# Reshaping a minibinder against beta-hydroxyacyl-ACP dehydratase

On the surface of beta-hydroxyacyl-ACP dehydratase from a Phycisphaerales bacterium, two helical stretches, a bit of strand and the neighbouring loops form a patch where hydrophobic side chains lie among acidic and polar ones. A 64-residue minibinder covered this patch, and a script tried replacements in it, each time starting from the running best. All structures and binding outcomes here are computational predictions, and none came from an assay.

Target sequence: MAIEPLIDITSVDLANVAISEDEVGNMNPQAGDMRQLNYVSYVSEDLQTAVGIKNVKEDEFWVSGHIPGRPIYPGVLMIEAAAQISSILYHLNAESNHFMGFTRCDNCSFRGQVLPESTLAIVAIIRKFQRRRFVCDAQGYVDGQFVFEAKITGMMM

Starting binder: GKMSPKDIAKTIRITRKNREWYRQAVANGDAQSYINRHSSIITILSRILRNLGHDAEVEAIEAE

Predicted complex (target, then binder):
Amino acid sequence: MAIEPLIDITSVDLANVAISEDEVGNMNPQAGDMRQLNYVSYVSEDLQTAVGIKNVKEDEFWVSGHIPGRPIYPGVLMIEAAAQISSILYHLNAESNHFMGFTRCDNCSFRGQVLPESTLAIVAIIRKFQRRRFVCDAQGYVDGQFVFEAKITGMMM
Amino acid sequence: GKMSPKDIAKTIRITRKNREWYRQAVANGDAQSYINRHSSIITILSRILRNLGHDAEVEAIEAE
Repeated sequence: MAIEPLIDITSVDLANVAISEDEVGNMNPQAGDMRQLNYVSYVSEDLQTAVGIKNVKEDEFWVSGHIPGRPIYPGVLMIEAAAQISSILYHLNAESNHFMGFTRCDNCSFRGQVLPESTLAIVAIIRKFQRRRFVCDAQGYVDGQFVFEAKITGMMM
Repeated sequence: GKMSPKDIAKTIRITRKNREWYRQAVANGDAQSYINRHSSIITILSRILRNLGHDAEVEAIEAE
């Protein structure tokens, strides 16, 4: 079956910086090697959709071990990157600034390999925003090609 | 929820109140990270609201 895109990713200027690397670092609690989102290239007018950018580099911590001699960006880090863009959307929409725990991941599919020196664009769309639960659908793209999807659930803590 | 410009303005005001609370709060080193987060949220939402043509509302909020 053909993948149903969340948005037309080719309509987004991936080089545009809507939310800077420093702003992402201030909004999300992850630091150091756990940062899997460099900046946000697009936020929709109604704050329900965002596109985050992960610059996948040859010198990242996982390269030597995943997989020795054949570096491939780990699928679990794609899930983490999806959670990080979802967290940005949460903080833009929340009236209170509670800590959001990543509690559930559903419908994960990995359809393409992401190699060092790739730009991974991750689309997130809010599907549910309730008092204690926040749900996003996410899709990852490299060079316009679909590589990853997941549904991310967070809970207020 | 879908965020209208009025909803964005409301969020900016609430975030400014919460930031002030953290500025006044005594905490073991965590207060600065919360101040920084709130400041970034305020900056980003203000930029978005201006891009939607609501400069006057942003100015009014900043003057409060």

Initially, the binder's second helix laid Ile41, Ile44, Leu45 and Ile48 across the target's Ile19, Met27, Leu47 and Leu92. Its first helix reached the target's Leu47 and Glu95, and its opening loop lay along the target's Asp46 to Gln48.

## Trial 1: Ser40→Thr

For the binder in complex with the target, Ser40→Thr was predicted to be affinity-neutral. On the second helix, threonine kept serine's hydrogen bond to the target's Asn26 and, with its extra methyl group, rested against Glu23, Asn26 and Met27. The added contact brought no clear benefit, so the starting design remained the running best.

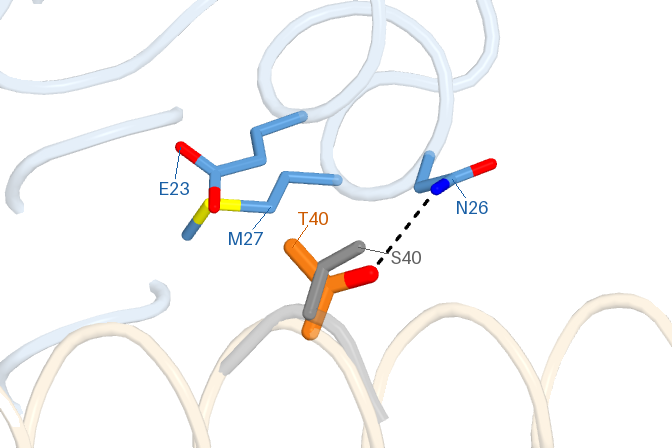
Ser40→Thr, with the old side chain in gray, the new one in orange, and the target's Glu23, Asn26 and Met27 in blue. Only one of the repeated predictions is pictured each time, with dashes for its possible hydrogen bonds; a bond that most other predictions lack is treated as absent in the text.

## Trial 2: Ser40→Asp

With Ser40→Asp, the modelled complex seemed more loosely bound. No reliable structure emerged to show what became of the hydrogen bond to the target's Asn26. Aspartate's negative charge may have been repelled by the target's nearby Glu23.

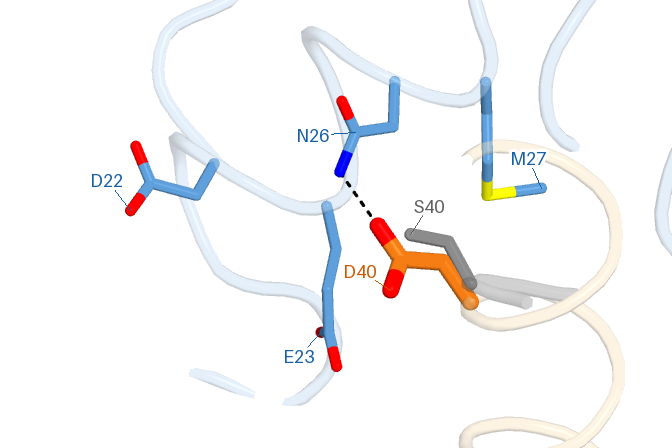
Ser40→Asp beside the target's Asp22, Glu23, Asn26 and Met27.

## Trial 3: Asn36→His, Arg37→Val and Ile44→Leu

Predicted binding suffered under Asn36→His, Arg37→Val and Ile44→Leu. Among the original second-helix residues, Asn36 had touched the target's Asn26, Arg37 had hydrogen-bonded to its Met27 backbone, and Ile44 had covered its central hydrophobic patch. The variant could not be placed with confidence. Valine's side chain cannot make arginine's bond, but any of the three replacements could have been responsible.

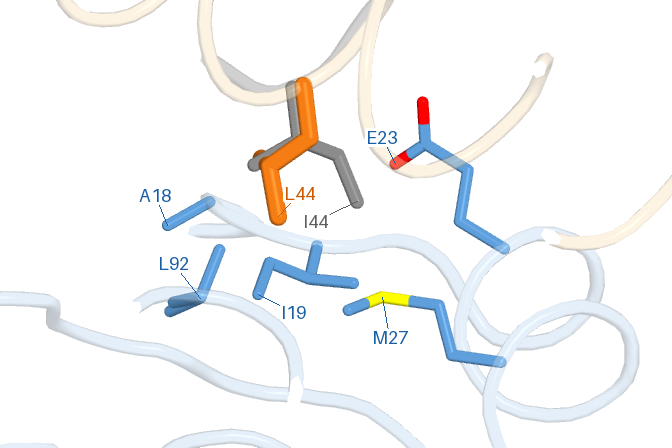
Ile44→Leu among the target's Ile19, Glu23, Met27 and Leu92.

## Trial 4: Ile8→Leu, Ile48→Lys and Leu52→Arg

Against the target, the form with Ile8→Leu, Ile48→Lys and Leu52→Arg was predicted to perform worse than the running best. Both isoleucines had leaned on the target's Leu47, and Leu52 on its Glu45. The new arrangement was uncertain, though a charged lysine would plausibly be a poor partner for a leucine.

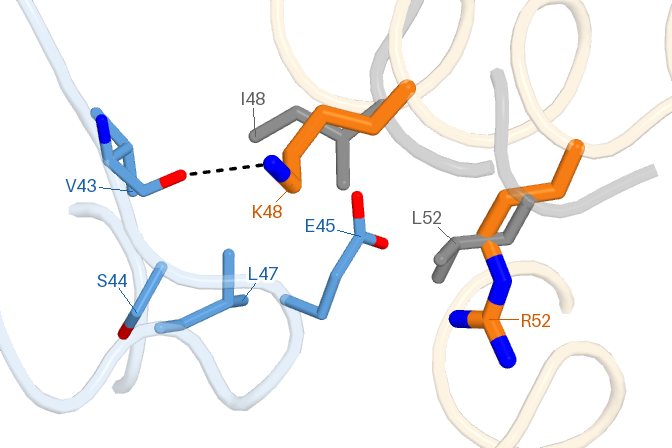
Ile48→Lys and Leu52→Arg near the target's Val43, Glu45 and Leu47.

## Trial 5: Ile8→Met, Ile41→Glu and Leu45→Phe

Next to the running best, the variant with Ile8→Met, Ile41→Glu and Leu45→Phe was expected to bind worse. The old side chains had met the target's Leu47, Met27 and Leu92, respectively, and the new ones had no dependable placement. Burying a charge or crowding the interface with a ring could each explain the loss.

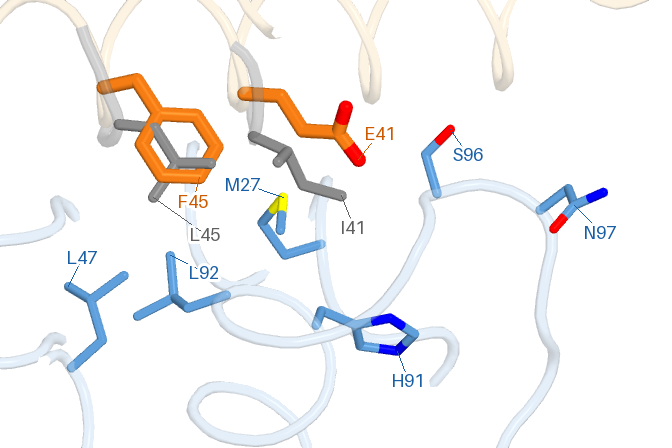
Ile41→Glu and Leu45→Phe with the target's Met27, Leu47, His91 and Leu92.

## Trial 6: Ala56→Glu

From what the model said, Ala56→Glu likely had no effect on binding. This position lay on the binder's third helix, where neither side chain made lasting contact with the target.

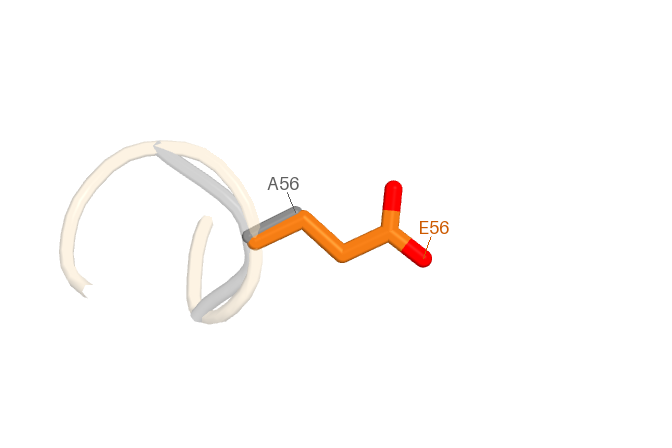
Ala56→Glu, with no target residue close enough to be drawn.

## Trial 7: Asp7→His

Asp7→His was computed to be an affinity-neutral change. Aspartate, on the first helix, had no consistent target partner, and histidine only grazed the target's Glu95. Removing a negative charge near this acidic surface was not enough to displace the starting design.

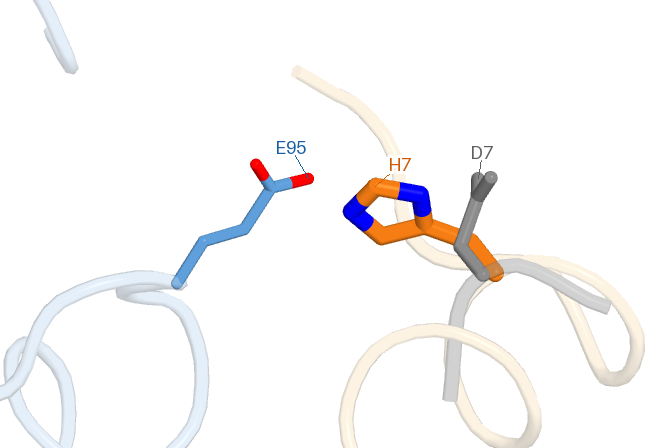
Asp7→His near the target's Glu95.

## Trial 8: His38→Leu, Ile41→Thr and Leu52→Lys

With His38→Leu, Ile41→Thr and Leu52→Lys, the predicted complex seemed more loosely bound. Along the second helix, His38 had brushed the target's Asn97, Ile41 had sat on its Met27, and Leu52 on its Glu45. Without a trustworthy structure for the variant, the contacts could not identify the cause.

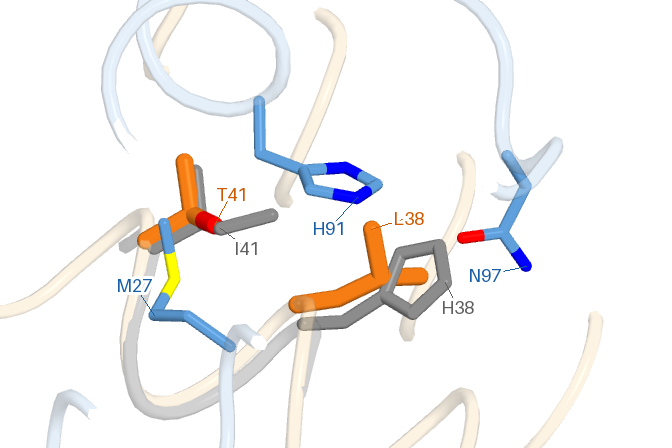
Ile41→Thr and His38→Leu beside the target's Met27, His91 and Asn97.

## Trial 9: Ser40→Ala

Predicted binding was unaffected by Ser40→Ala. Alanine gave up the hydrogen bond to the target's Asn26 and only skimmed the surface. That bond therefore seemed dispensable, which suggested that aspartate's trouble came from what it introduced, probably its charge.

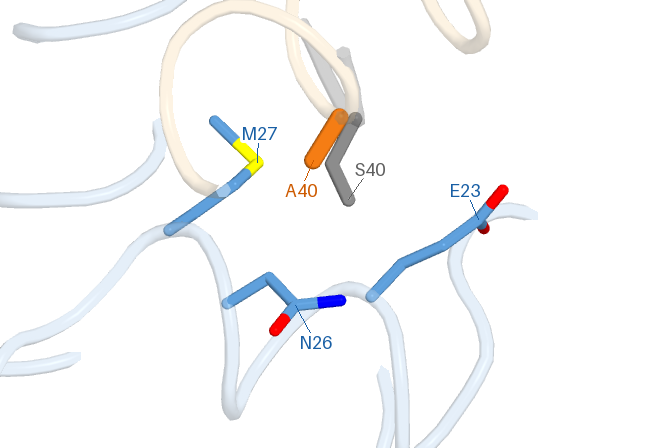
Ser40→Ala facing the target's Glu23, Asn26 and Met27.

## Trial 10: Lys2→Arg

The Lys2→Arg form performed on a par with the running best in the predictions. In the opening loop, lysine had rested on the target's Asp46, whereas arginine made only glancing contact with Asp46 and Gln48. The positive charge was preserved, and the binder's Met3 settled against the target's Asp46, perhaps compensating.

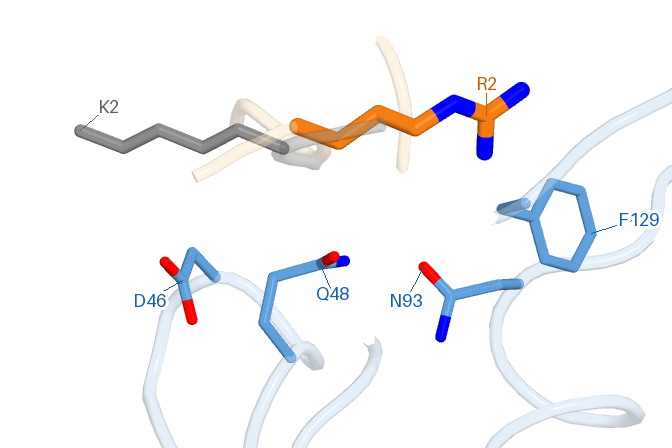
Lys2→Arg with the target's Asp46, Gln48, Asn93 and Phe129.

## Trial 11: Gly1→Glu, Met3→Tyr and Leu52→His

Next to the running best, the variant with Gly1→Glu, Met3→Tyr and Leu52→His was predicted to bind equally well. The opening loop lost its backbone hydrogen bonds to the target's Gln48 and Asp46, and tyrosine lay on Asp46 where methionine had reached Leu47 and Asn93. Histidine kept leucine's contact with the target's Glu45. The loop's original grip appeared replaceable.

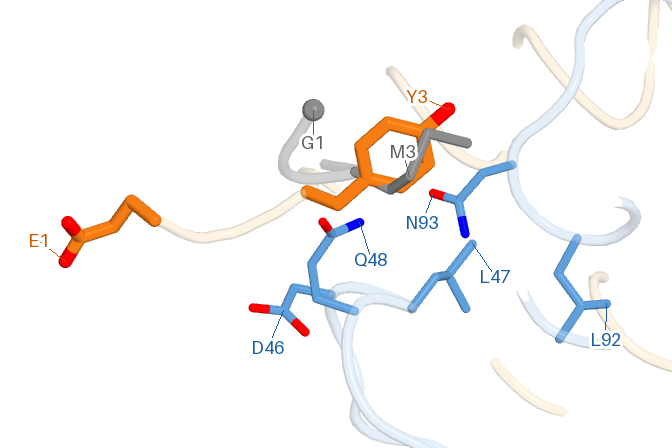
Met3→Tyr and Gly1→Glu near the target's Asp46, Leu47, Gln48 and Asn93.

## Trial 12: Ser40→Thr, Ile44→Val and Arg47→Lys

According to the model, Ser40→Thr, Ile44→Val and Arg47→Lys together likely left binding unchanged. The smaller valine retained the target's Ile19 and Leu92 but lost Glu23 and Met27. Lysine preserved the salt bridge to the target's Glu23 without arginine's hydrogen bond to the Ala18 backbone. Threonine again added contact with the target's Glu23 and Met27, possibly offsetting these losses.

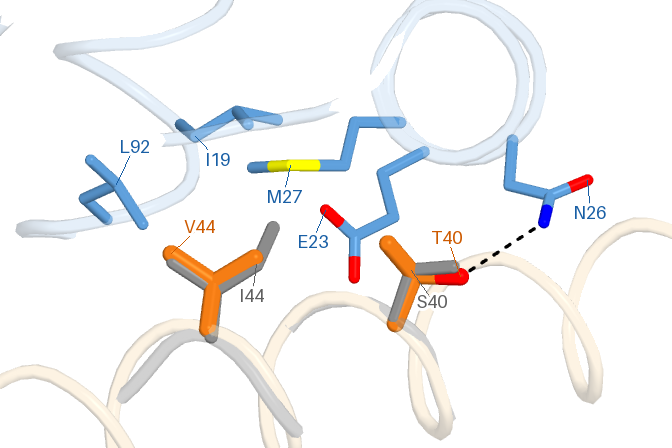
Ile44→Val and Ser40→Thr against the target's Ile19, Glu23, Asn26, Met27 and Leu92.

## Trial 13: Asp7→His, Trp21→Leu and Ser40→Thr

Together, Asp7→His, Trp21→Leu and Ser40→Thr were predicted to enhance affinity greatly, and all three were carried forward in a new running best. On the first helix, two positions that had lacked steady partners found them: His7 met the target's Asp46, and Leu21 its Ser96. Thr40 kept the hydrogen bond to the target's Asn26 and pressed against Glu23.

The binder also shifted. Its opening loop lost its backbone hydrogen bonds to the target, while its Lys10 bonded to the target's Asn93 and its Arg13 reached the target's Glu95. Closer engagement of the first helix may explain the gain. His7 and Thr40 had each been neutral alone, but Leu21 was never tried alone, so its effect could not be separated from that of the combination.

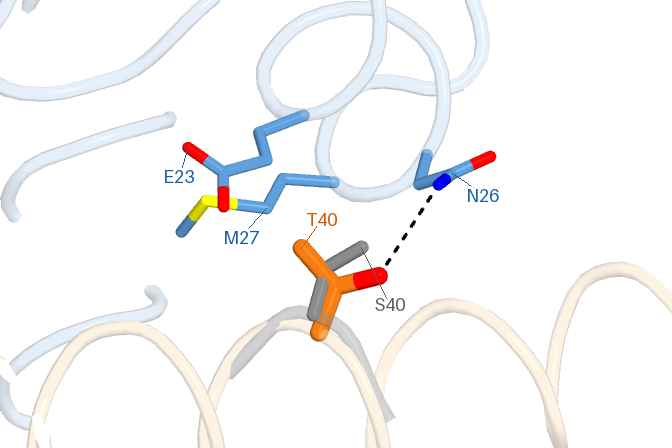
Ser40→Thr alongside the target's Glu23, Asn26 and Met27.

## Trial 14: Asn18→Phe, Ile41→Leu and Ile44→Phe

With Asn18→Phe, Ile41→Leu and Ile44→Phe, the modelled complex seemed far more loosely bound. Position 18 remained marginal to the interface, and Leu41 kept the target's Met27 and His91. Phe44 held the target's Ile19 and Met27 but traded Glu23 for Leu92. Meanwhile, the binder's Lys10, Arg13 and Leu21 lost their newly won contacts, suggesting that the added bulk had disturbed the seating of the first helix.

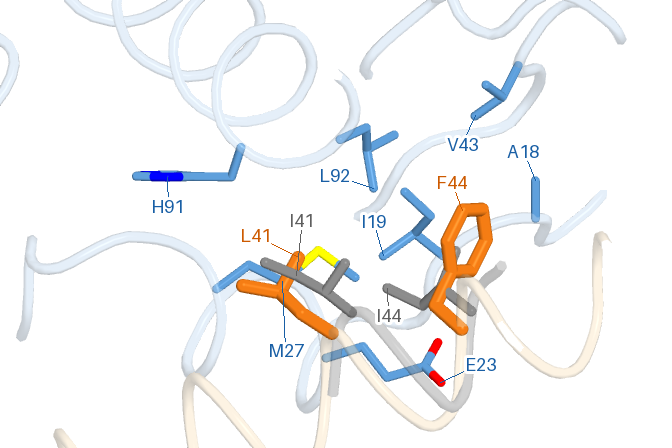
Ile44→Phe and Ile41→Leu among the target's Ile19, Glu23, Met27, His91 and Leu92.

## Trial 15: Met3→Ser

Predicted binding improved with Met3→Ser, which joined the running best. Methionine in the opening loop had lain against the target's Glu45. Serine scarcely reached that residue, and the binder's His7 gained contact with it. A small polar side chain may have suited this acidic edge while leaving room for the histidine.

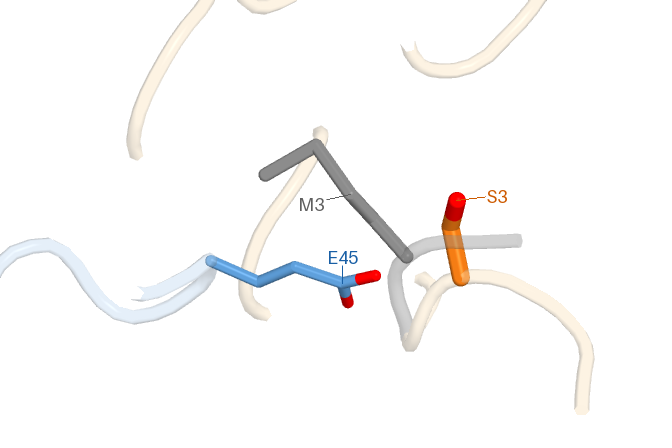
Met3→Ser beside the target's Glu45.

## Trial 16: Ser3→Met, Ser4→Glu and Ile41→Thr

The form with Ser3→Met, Ser4→Glu and Ile41→Thr was computed to perform on a par with the running best, and was not kept. Positions 3 and 4 lost their faint contact with the target's Glu45, and Thr41 drew back from its Met27 and His91. New contacts elsewhere, including the binder's Thr11 on the target's Leu47, may explain why restoring methionine carried no evident cost here.

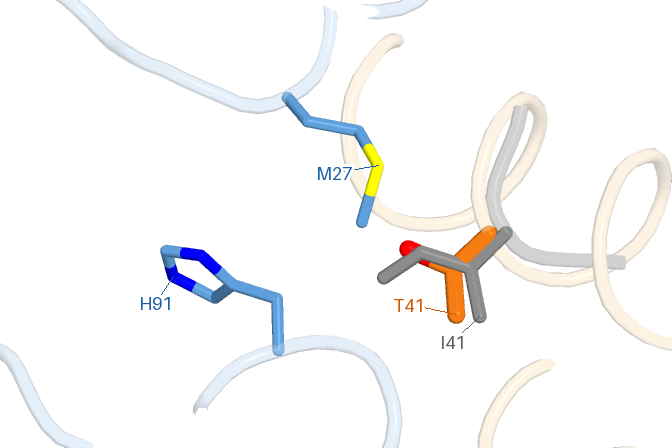
Ile41→Thr near the target's Met27 and His91.

## Trial 17: Tyr34→Ile

Next to the running best, the Tyr34→Ile variant was expected to bind equally well. On the second helix, tyrosine had made no stable target contact, and isoleucine just brushed the target's Asn97. The binder's Arg37 lost its hydrogen bond to the target's Met27 backbone without apparent penalty.

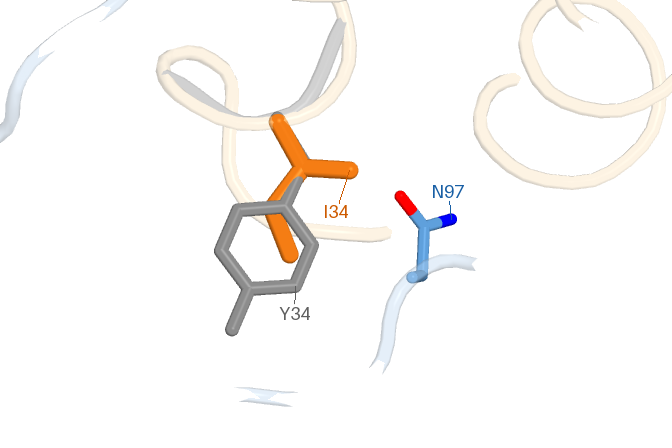
Tyr34→Ile near the target's Asn97.

## Trial 18: Ser3→Met, Arg16→Lys and Leu52→Lys

From what the model said, Ser3→Met, Arg16→Lys and Leu52→Lys likely diminished binding greatly. Ser3 had grazed the target's Glu45 and Leu52 had rested on it, while Arg16 had no regular target partner. The variant's position was unreliable, leaving the cause open. Still, every combination with lysine or arginine at binder position 52 had fared worse, so a nearby glutamate did not seem to guarantee a useful salt bridge.

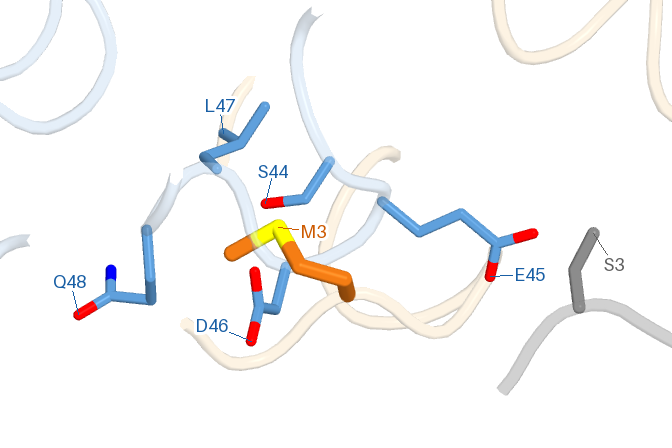
Ser3→Met, laid onto the earlier design's pose, with the target's Ser44 through Gln48.

## Trial 19: Ile41→Thr

On its own, Ile41→Thr was predicted to be affinity-neutral, and isoleucine stayed. The smaller, more polar threonine only lightly touched the target's Met27 and His91, and the binder's Lys10 and Arg37 lost hydrogen bonds to the target's backbone. The contacts did not explain this tolerance, though threonine shares isoleucine's branched shape.

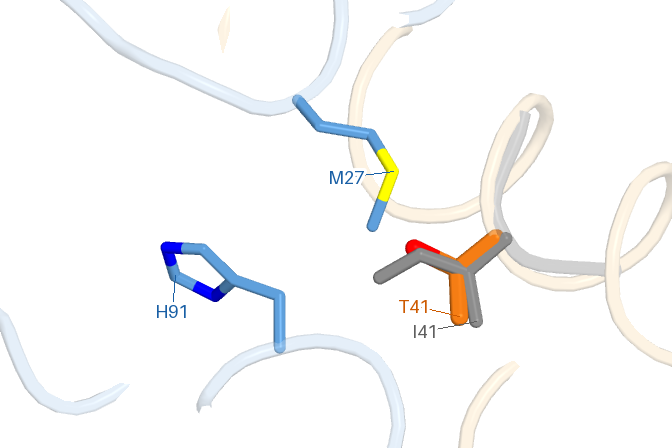
Ile41→Thr facing the target's Met27 and His91.

## What this target wants from a binder

The overall best design came from trial 15 and carried Met3→Ser, Asp7→His, Trp21→Leu and Ser40→Thr. It was predicted to bind far better than the starting design, with a confidently modelled interface.

Final binder: GKSSPKHIAKTIRITRKNRELYRQAVANGDAQSYINRHSTIITILSRILRNLGHDAEVEAIEAE

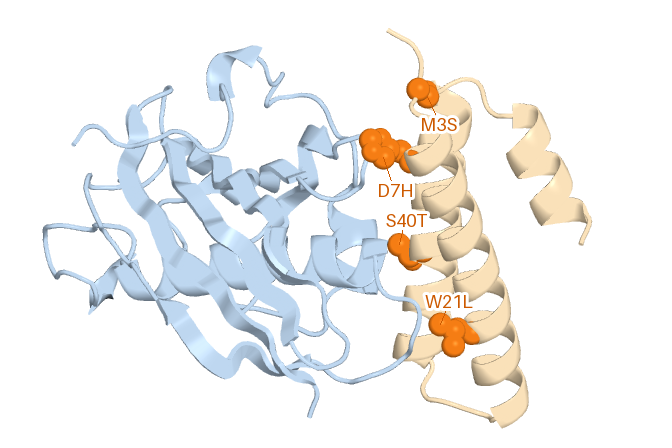
The whole final complex, with the target in pale blue, the binder in pale orange, and the side chains that differ from the start as orange spheres.

The predictions favored medium-sized hydrophobic side chains along the binder's second helix: Ile41 on the target's Met27 and His91, Ile44 on its Ile19 and Met27, and Leu45 on its Leu47 and Leu92. Around them, the binder's Arg37, Thr40 and Arg47 made polar links to the target's Met27 backbone, Asn26 and Glu23, respectively. Position 40 accepted small uncharged residues, and position 41 tolerated threonine in the final design.

They also favored a small polar residue at binder position 3 and a well-engaged first helix. There, His7 and Lys10 met the target's acidic loop around Asp46, and Leu21 covered the target's Ser96. The binder's Arg13, Ile14 and Lys17 gathered around the target's Glu95, with the arginine forming a salt bridge.

The clearest thing to avoid was aspartate at binder position 40. With less certainty, because the replacements came in groups, the predictions also disfavored charges at positions 41 and 48, lysine or arginine at 52, and bulky aromatic rings at 44 and 45.